# Side-chain swaps in a minibinder against NrdR

The target is transcriptional repressor NrdR 3.

Target sequence: MRCPFCGHDDTQVKDSRPTEDNSAIRRRRSCPECGSRFTTFERVQIRDLVVIKKDGGRSPFDRDKVLKSLRIALRKRPVDDEQIERIVNGIHRRLESMGENEVPSKFIGELVMEVLMDLDKVAYVRYASVYRNFREAKDFEDFLGKMVVPRLD

Starting binder: GITEEDLMRMMEISKRVIADYRRQGGELVIDYYEDPEDEYVLIMRLDGKLYKVTVSKDGVIVEPMDSSEEALERYKERVQEKRKRLQKQMFNF

In silico complex, binder last:
């Protein structure tokens, strides 16, 4: 691996440990040319996944975009960053397991909404109110009616 | 932050508010959820006048609004502009 400081091509791994969630390998590296030390992360990449946007545009799947979306929906909620990371990893694995090379961005939005419904109903309502693009007086009222599930007879 | 119990109570109160206005001959014009404040906002029309009803965990606030069609359209546009900004942030996949 090339040194990011001096450009020497052959840096040495000095230590390798799994990350706390075991999703990646953290490696400590040193450059024999300049003496610099730095850290790299090795993650699984099974295949290139492409997101098809609403306007037909295409871009690589970026897990950090899903992470940001969840952080916005979950702001001021009692869900810590480690839990959010696990949720993102779960969504990523679901997308990879589908066998498709391309996925609509709408589908990713629907997956996030499913996860939030089980995780935190306040975050779910925040997300759904923006996602469903309520424009008419009845849209959100209808949504509220569908959310009410009897708990007792 | 609000709890799930607060949210369920707010939803029940909001349904009651809508029903009460409708019983008086009023109508629901706009409704939306205000994020991150966690408030449910209802724009109700009654006897040609507009009222902004804000339902939160702390109660219900009713405020009269400028009842002109121009003012209502400007209000709708502001709500949609805020929603579009959130959509760009939340659904950028």
């Amino acid at each position: 691996m090339r040194c990011p400081f001096c450009g020497h091509d052959d840096t040495q791994v000095k230590d390798s440990r799994p990350t706390e969630d075991n999703s990646a390998i953290r490696r400590r590296r040193s450059c024999p040319e300049c003496g610099s030390r730095f850290t790299t992360f090795e993650r699984v990449q099974i295949r290139d996944l492409v997101v098809i946007k609403k306007d037909g545009g295409r871009s690589p799947f970026d897990r950090d975009k899903v992470l940001k979306s969840l952080r916005i929906a979950l702001r001021k909620r009692p869900v810590d960053d480690e839990q959010i990371e696990r949720i993102v990893n779960g969504i990523h694995r679901r997308l990879e397991s589908m066998g498709e090379n391309e996925v609509p961005s709408k589908f990713i939005g629907e997956l996030v909404m499913e996860v939030l419904m089980d995780l935190d109903k306040v975050a779910y309502v925040r997300y759904a109110s923006v996602y469903r693009n309520f424009r008419e007086a009845k849209d959100f009222e209808d949504f509220l009616g569908k959310m009410v599930v009897p708990r007792l007879d | 932050g609000i709890t799930e119990e607060d949210l369920m109570r707010m939803m029940e109160i909001s349904k009651r508010v809508i029903a009460d206005y409708r019983r008086q001959g009023g109508e629901l014009v706009i409704d939306y959820y205000e994020d991150p404040e966690d408030e449910y906002v209802l724009i109700m029309r009654l006897d040609g006048k507009l009222y902004k009803v804000t339902v939160s965990k702390d109660g219900v606030i009713v405020e009269p609004m400028d009842s002109s069609e121009e003012a209502l359209e400007r209000y709708k546009e502001r709500v949609q502009e805020k929603r579009k900004r959130l959509q760009k942030q939340m659904f950028n996949f």

Nothing here is measured in a lab: the structures and the effect of each swap are computed predictions.

## 1. D31G

Asp31, on the binder's first strand, rests against the target's Phe140. Is D31G a favourable change for binding?

Yes, it is predicted to be favourable, and this variant becomes the baseline. Glycine only grazes target Phe134 and Phe140, while binder Lys15 gains contact with target Leu144. Removing a charged side chain from beside an aromatic ring may let the surfaces settle together.

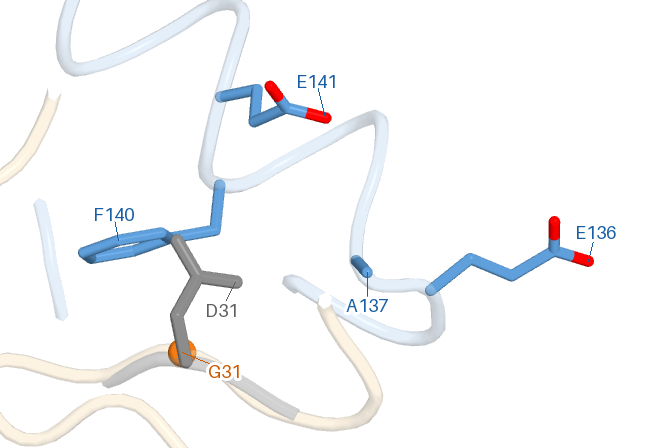
D31G, with the old side chain in gray, the new residue in orange, and target Glu136, Ala137, Phe140 and Glu141 in blue. Dashes in these pictures mark polar contacts in a single prediction; the discussion ignores those that don't recur across predictions.

## 2. G1Y+L86R+Q89L

Binder Gly1 brushes target Arg77, while on the second helix Leu86 meets target Val130 and Gln89 skims target Ile72. Would G1Y+L86R+Q89L hurt binding?

No, no real effect is predicted, and the baseline stays. Tyr1 reaches target Pro78, and the other two positions keep their partners. Binder Phe93 loses target Val112, perhaps offsetting any gain.

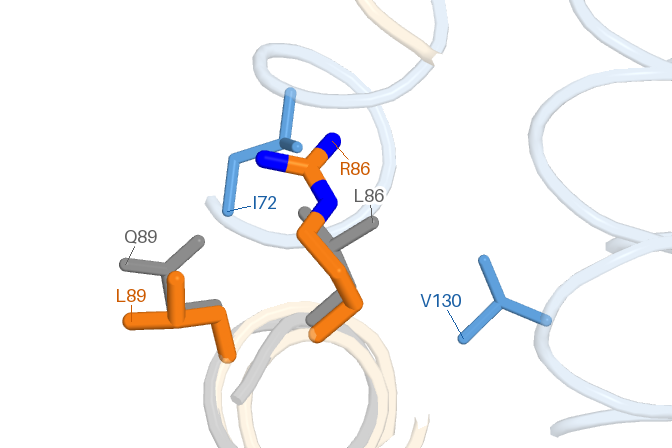
L86R+Q89L beside target Ile72 and Val130.

## 3. Y32F

Tyr32, on the binder's first strand, has only slight contact with target Phe140. Does the Y32F variant outperform the baseline?

No, predicted binding is on par, so the swap is left out. Phenylalanine makes the same glancing contact, which suggests that the hydroxyl contributes little.

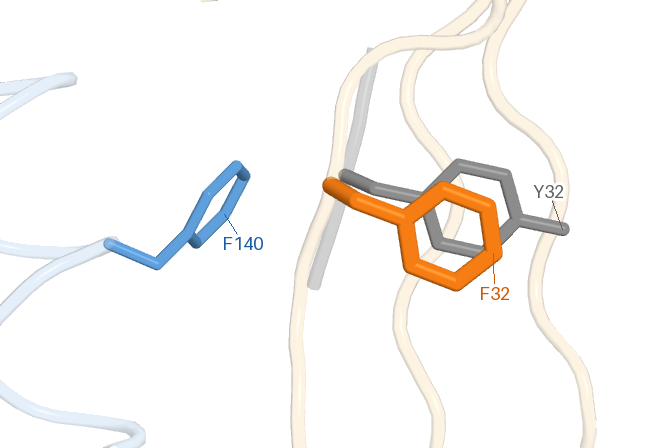
Y32F beside target Phe140.

## 4. I30Y+F91V

Binder Ile30, on the first strand, has no lasting target contact, while Phe91 in the tail lies against target Tyr127, Val130 and Tyr131. Is I30Y+F91V something I'd regret ordering?

No, it improves predicted binding, and both swaps join the baseline. Val91 keeps both target tyrosines, and Tyr30 grazes target Phe134, Arg135 and Ala137. Binder Gln80 and Arg83 gain hydrogen bonds to the target's Asn133 and Ser129 backbone, respectively. A smaller residue at 91 may help seat the second helix, but neither swap is tested alone.

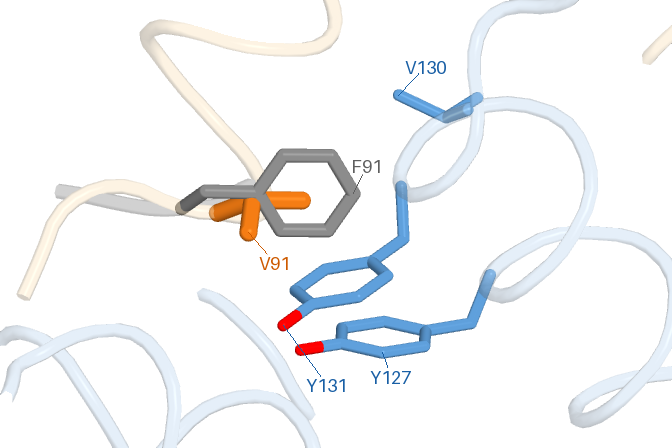
F91V beside target Tyr127, Val130 and Tyr131.

## 5. I18Y+Q80T

Ile18, on the binder's first helix, leans on target Glu141. Gln80, on the second, hydrogen-bonds to the target's Asn133 and Phe134 backbone and touches its Arg135. What does I18Y+Q80T do to binding?

It weakens predicted binding, and the baseline stands. Tyr18 adds a hydrogen bond to target Glu141, but Thr80 has no stable partner, and binder Met11 loses target Leu144. Threonine is probably too short to replace glutamine, though either swap could be responsible.

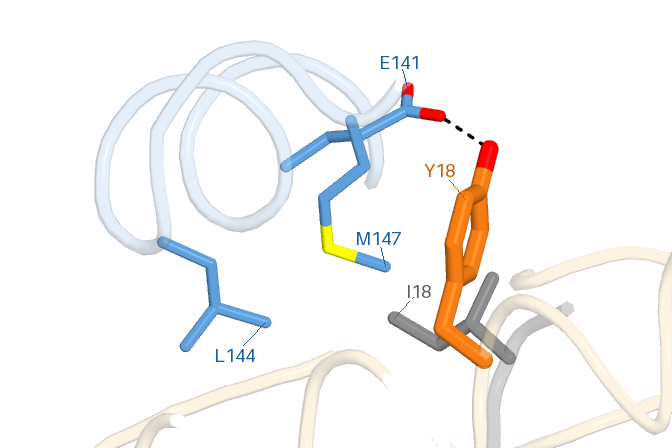
I18Y with target Glu141, Leu144 and Met147.

## 6. Y33W

Tyr33, on the binder's first strand, sits against target Val125 and Arg126. What consequence does Y33W have for binding?

None of note is predicted, so tyrosine stays. Tryptophan keeps both partners and adds target Ser129, but binder Asp35 loses its salt bridge to target Arg126. The larger ring seems to trade one interaction for another.

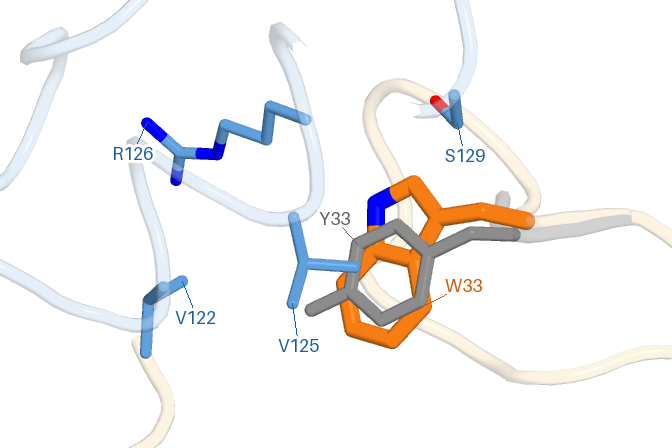
Y33W with target Val122, Val125, Arg126 and Ser129.

## 7. M11W+E77K+M90I

On the binder's helices, Met11 touches target Leu144 and Met147, Glu77 forms a salt bridge with target Arg135, and Met90 nestles against target Ile72, Tyr127 and Val130. Is M11W+E77K+M90I a favourable change?

No, it is predicted to be unfavourable and is dropped. Ile90 and Trp11 keep the old partners, but Lys77 loses the bridge, as expected when a positive charge faces arginine. Binder Ser14, Lys15 and Ile18 also lose contacts, so the bulky tryptophan may shift the first helix.

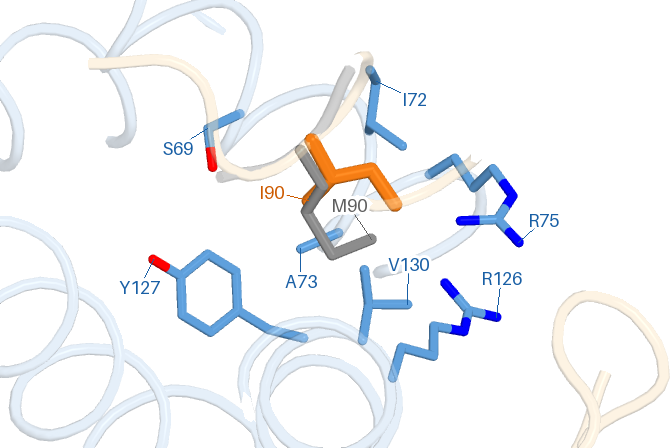
M90I with target residues including Ser69, Ile72, Tyr127 and Val130.

## 8. G31W+F93N

Binder Gly31 lightly touches target Phe140. Phe93, the binder's last residue, sits among target Lys65, Val66, Ser69, Ile108, Gly109 and Val112. Would G31W+F93N hurt how the binder sticks?

Yes, it is predicted to hurt, and neither swap is kept. Trp31 spreads over target Phe134, Asp139, Phe140 and Phe143, but Asn93 only skims target Lys53, Ser105 and Tyr131. Vacating a largely hydrophobic pocket is a likely cost, and bulk at 31 may be another.

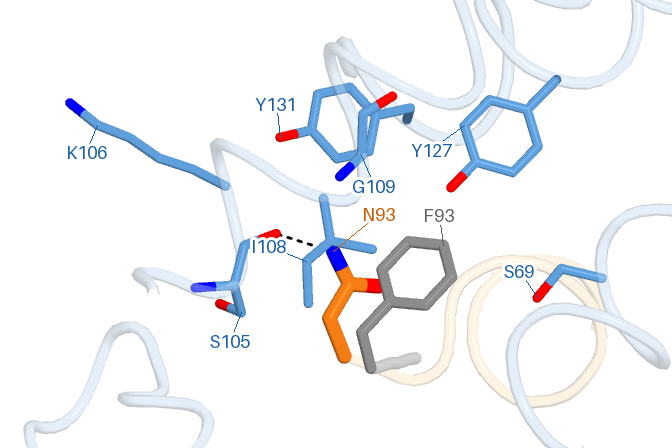
F93N with target residues including Ser69, Ser105, Ile108 and Tyr131.

## 9. L7Y+Q89M+F93W

Leu7, on the binder's first helix, contacts target Lys121, Val122, Val125 and Met147. Binder Gln89 brushes target Lys68 and Ile72, and binder Phe93 fills its pocket. Does L7Y+Q89M+F93W outperform the baseline?

No, its predicted binding is far worse, so it is set aside. Tyr7 retains only target Val122, whereas Trp93 still occupies the pocket and Met89 stays peripheral. Binder Ser14 and Ile18 lose contacts too. This suggests that tyrosine fits poorly at 7, although strain from the tryptophan cannot be excluded.

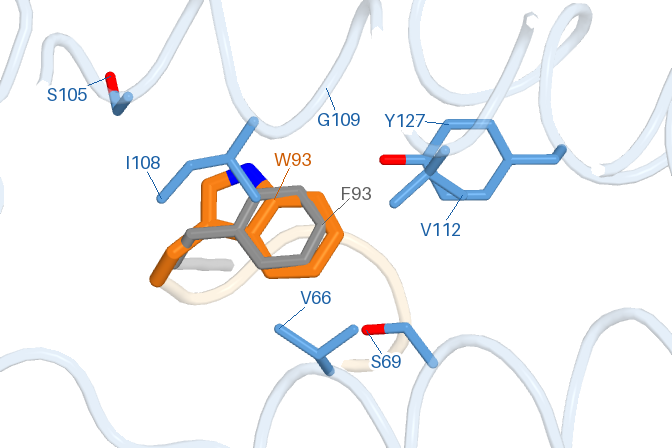
F93W with target residues including Val66, Ile108, Val112 and Tyr127.

## 10. L28Y+Y40L+V91Y

On the binder's strands, Leu28 meets target Ala137, and Tyr40 meets target Phe140 and Leu144. Binder Val91 touches target Tyr127 and Tyr131. Would I regret ordering L28Y+Y40L+V91Y?

Probably, since predicted binding gets worse, and the baseline holds. Both new tyrosines hydrogen-bond to the target's backbone, but binder Leu40 and Leu42 lose target Phe140, and the first helix sheds contacts. The added rings may prop the surfaces apart, though the three effects cannot be separated.

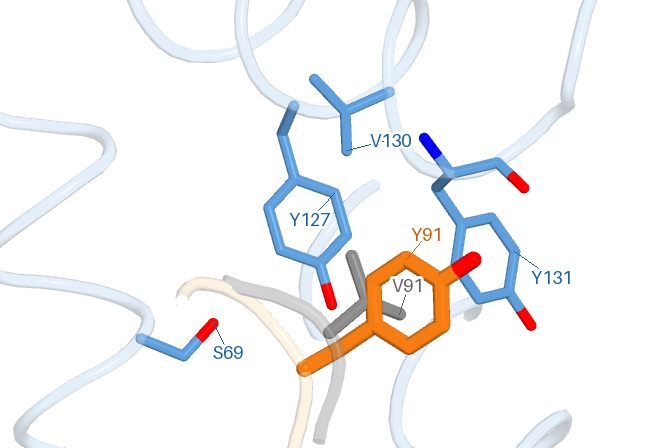
V91Y with target Ser69, Tyr127, Val130 and Tyr131.

## 11. I2P+M11I+Y40I

Binder Ile2 touches target Val122, and its backbone hydrogen-bonds to target Arg77. Binder Met11 and Tyr40 cover the target's Phe140, Leu144 and Met147 between them. What does I2P+M11I+Y40I do to binding?

Nothing notable: predicted binding holds steady, and the baseline is unchanged. All three replacements keep those contacts, although binder Ser14 and Lys15 lose target Leu144. These sites apparently accept several hydrophobic shapes.

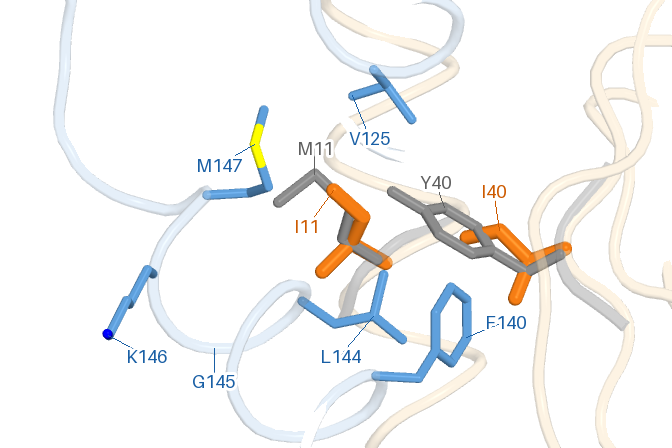
M11I+Y40I with target residues including Val125, Phe140, Leu144 and Met147.

## 12. Y30F+K84M

Binder Tyr30 grazes target Phe134, Arg135 and Ala137, and Lys84 on the second helix just reaches target Asn133. What consequence does Y30F+K84M have?

Modelled binding is essentially unchanged, and neither swap is kept. Phe30 still brushes target Phe134 and Ala137, while Met84 finds no regular partner. Neither the hydroxyl at 30 nor the charge at 84 appears essential.

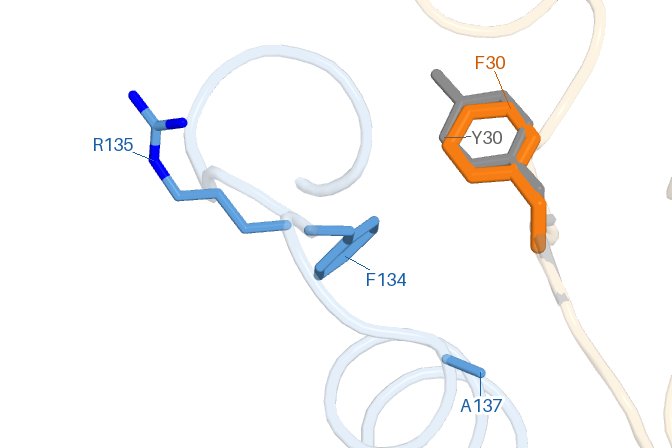
Y30F beside target Phe134, Arg135 and Ala137.

## 13. K15L+D35V+Y40I

Binder Lys15 lies against target Leu144, Asp35 in a binder loop forms salt bridges with target Arg75 and Arg126, and binder Tyr40 meets target Phe140 and Leu144. Is K15L+D35V+Y40I favourable?

Yes, the prediction is favourable, and all three swaps enter the baseline. Leu15 contacts target Leu144 and Val148, Val35 touches target Arg126 without the bridges, and Ile40 keeps target Phe140. Leucine plausibly suits this greasy helix face better than lysine, but no variant isolates that swap.

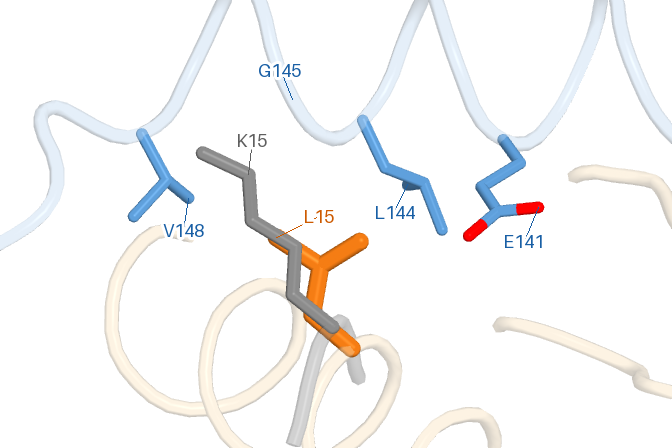
K15L with target Glu141, Leu144, Gly145 and Val148.

## 14. M11F+Q87E

Binder Met11 now touches target Val125, Leu144 and Met147, while Gln87 on the second helix hydrogen-bonds to the backbone of target Val130 and Tyr131. Would M11F+Q87E hurt binding?

No, no real effect is expected, and the baseline stays. Phe11 adds target Phe143, while Glu87 loses the hydrogen bonds, consistent with glutamate lacking glutamine's donor group. A gain and a loss may cancel, or both may be small.

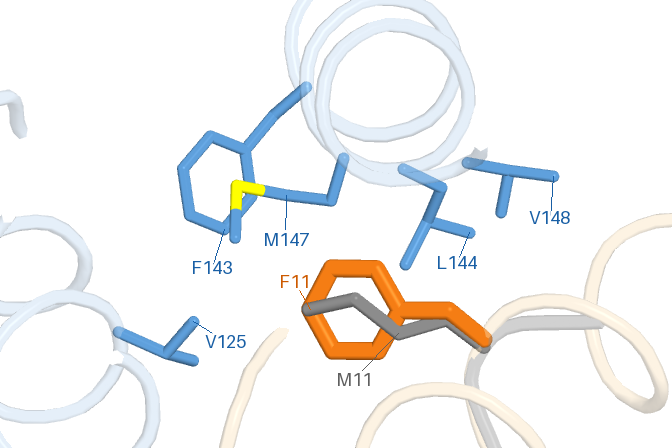
M11F with target Val125, Phe143, Leu144, Met147 and Val148.

## 15. E4W+V35Y

Glu4, on the binder's first helix, hydrogen-bonds to the backbone of target Lys121 and sits near the target's similarly charged Asp120. Binder Val35 touches target Arg126. Does E4W+V35Y outperform the baseline?

No, predicted binding is on par, so it is not adopted. Trp4 covers target Lys121, Val122, Val125 and Met147, and Tyr35 adds target Ile72. Binder Ile2, Leu7 and Met11 lose contacts on the patch Trp4 covers, so it may merely take over their surface.

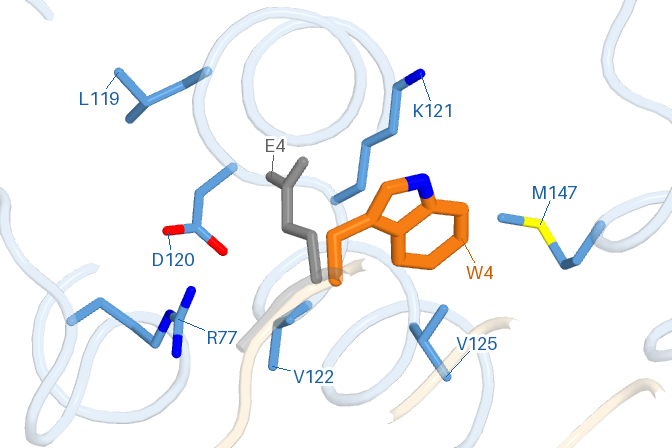
E4W with target residues including Asp120, Lys121, Val122, Val125 and Met147.

## 16. V29F+I40V

On the binder's strands, Val29 skims target Ala137 and Ile40 rests on target Phe140. Is V29F+I40V an order I'd regret?

Not really: predicted binding is about the same, and the baseline remains. Phe29 still makes only slight contact, and Val40 reaches target Phe140 and Leu144. A small branched side chain seems sufficient at 40.

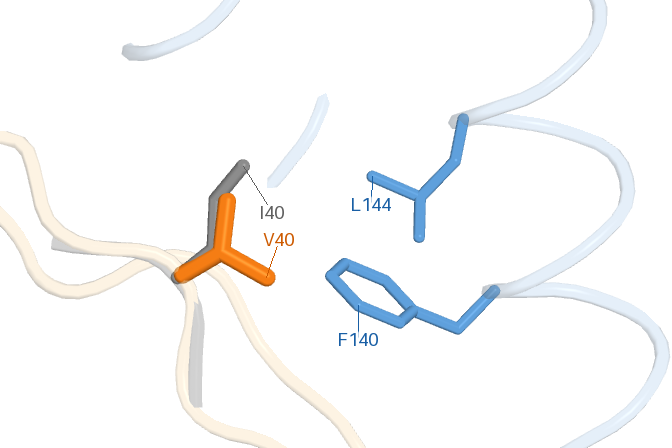
I40V beside target Phe140 and Leu144.

## 17. L15Y

Leu15, on the binder's first helix, lies against target Leu144 and Val148. What does L15Y do to binding?

Predicted binding holds steady, and leucine stays. Tyrosine keeps target Leu144 and exchanges the target's Val148 for its Gly145 and Val149. The ring probably offers a comparable nonpolar surface.

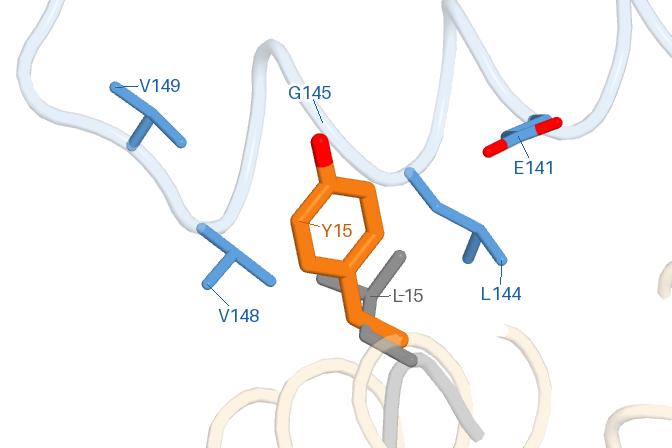
L15Y with target Glu141, Leu144, Gly145, Val148 and Val149.

## 18. G31Y

Gly31, on the binder's first strand, makes only faint contact with target Phe140. What consequence does G31Y have for binding?

Predicted binding becomes weaker, so glycine stays. Tyrosine contacts target Phe134, Ala137 and Phe140 and hydrogen-bonds to the target's backbone. However, binder Leu7, Leu15 and Gln80 lose their links to target Lys121, Val148 and Asn133, respectively. Bulk here may disturb how the whole binder sits, which also fits the results with aspartate and tryptophan.

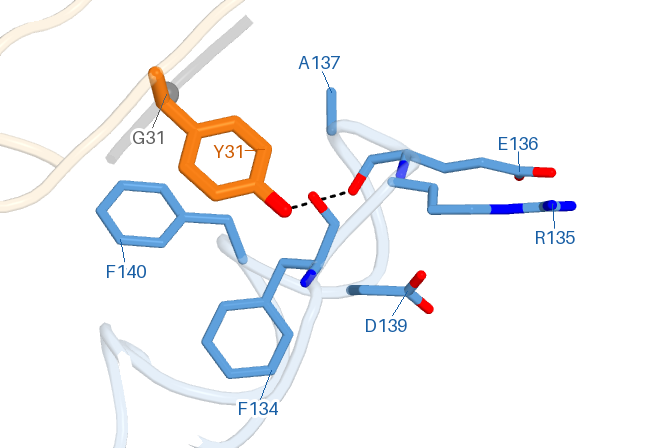
G31Y with target residues including Phe134, Glu136, Ala137 and Phe140.

## What does this target want from a binder?

The best design carries K15L+I30Y+D31G+D35V+Y40I+F91V. It is predicted to bind far better than the start, with a confidently modelled interface.

Final binder: GITEEDLMRMMEISLRVIADYRRQGGELVYGYYEVPEDEIVLIMRLDGKLYKVTVSKDGVIVEPMDSSEEALERYKERVQEKRKRLQKQMVNF

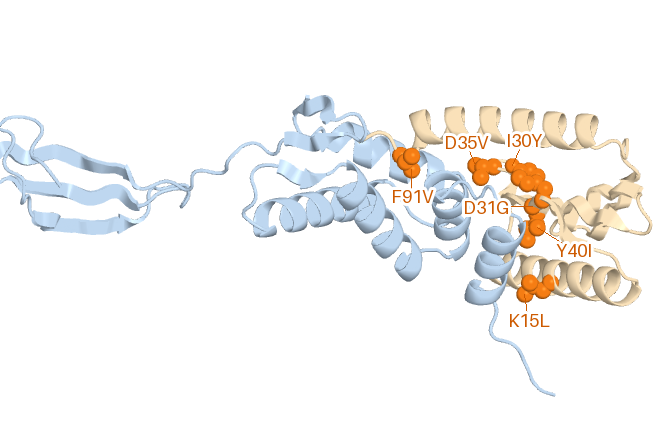
The final complex, with the target in pale blue, the binder in pale orange and the side chains that differ from the start as orange spheres.

The predictions favor nonpolar side chains along the target's Val122, Val125, Phe140, Leu144, Met147 and Val148, supplied by binder Leu7, Met11, Leu15 and Ile40. Position 11 also tolerates isoleucine or phenylalanine, 15 tyrosine, and 40 valine. At the binder's other end, they favor Met90 and a compact Val91 against target Tyr127, with Phe93 in the pocket lined by target Val66, Ile108 and Val112.

Polar contacts border these patches. Binder Arg22 and Asp38 pair with target Glu141 and Arg126, though neither is varied here, and the long side chains of binder Gln80, Arg83 and Gln87 hydrogen-bond to the target between Ser129 and Asn133.

The clearest preference, supported by single swaps, is for glycine over aspartate or tyrosine at binder position 31. With less certainty, because the swaps come in groups, the predictions argue against tyrosine at 7 or 91, tryptophan at 11, lysine at 77, threonine at 80 and asparagine at 93. Above all, they discourage adding large rings just to gain local contact, since the binder often gives up contact elsewhere.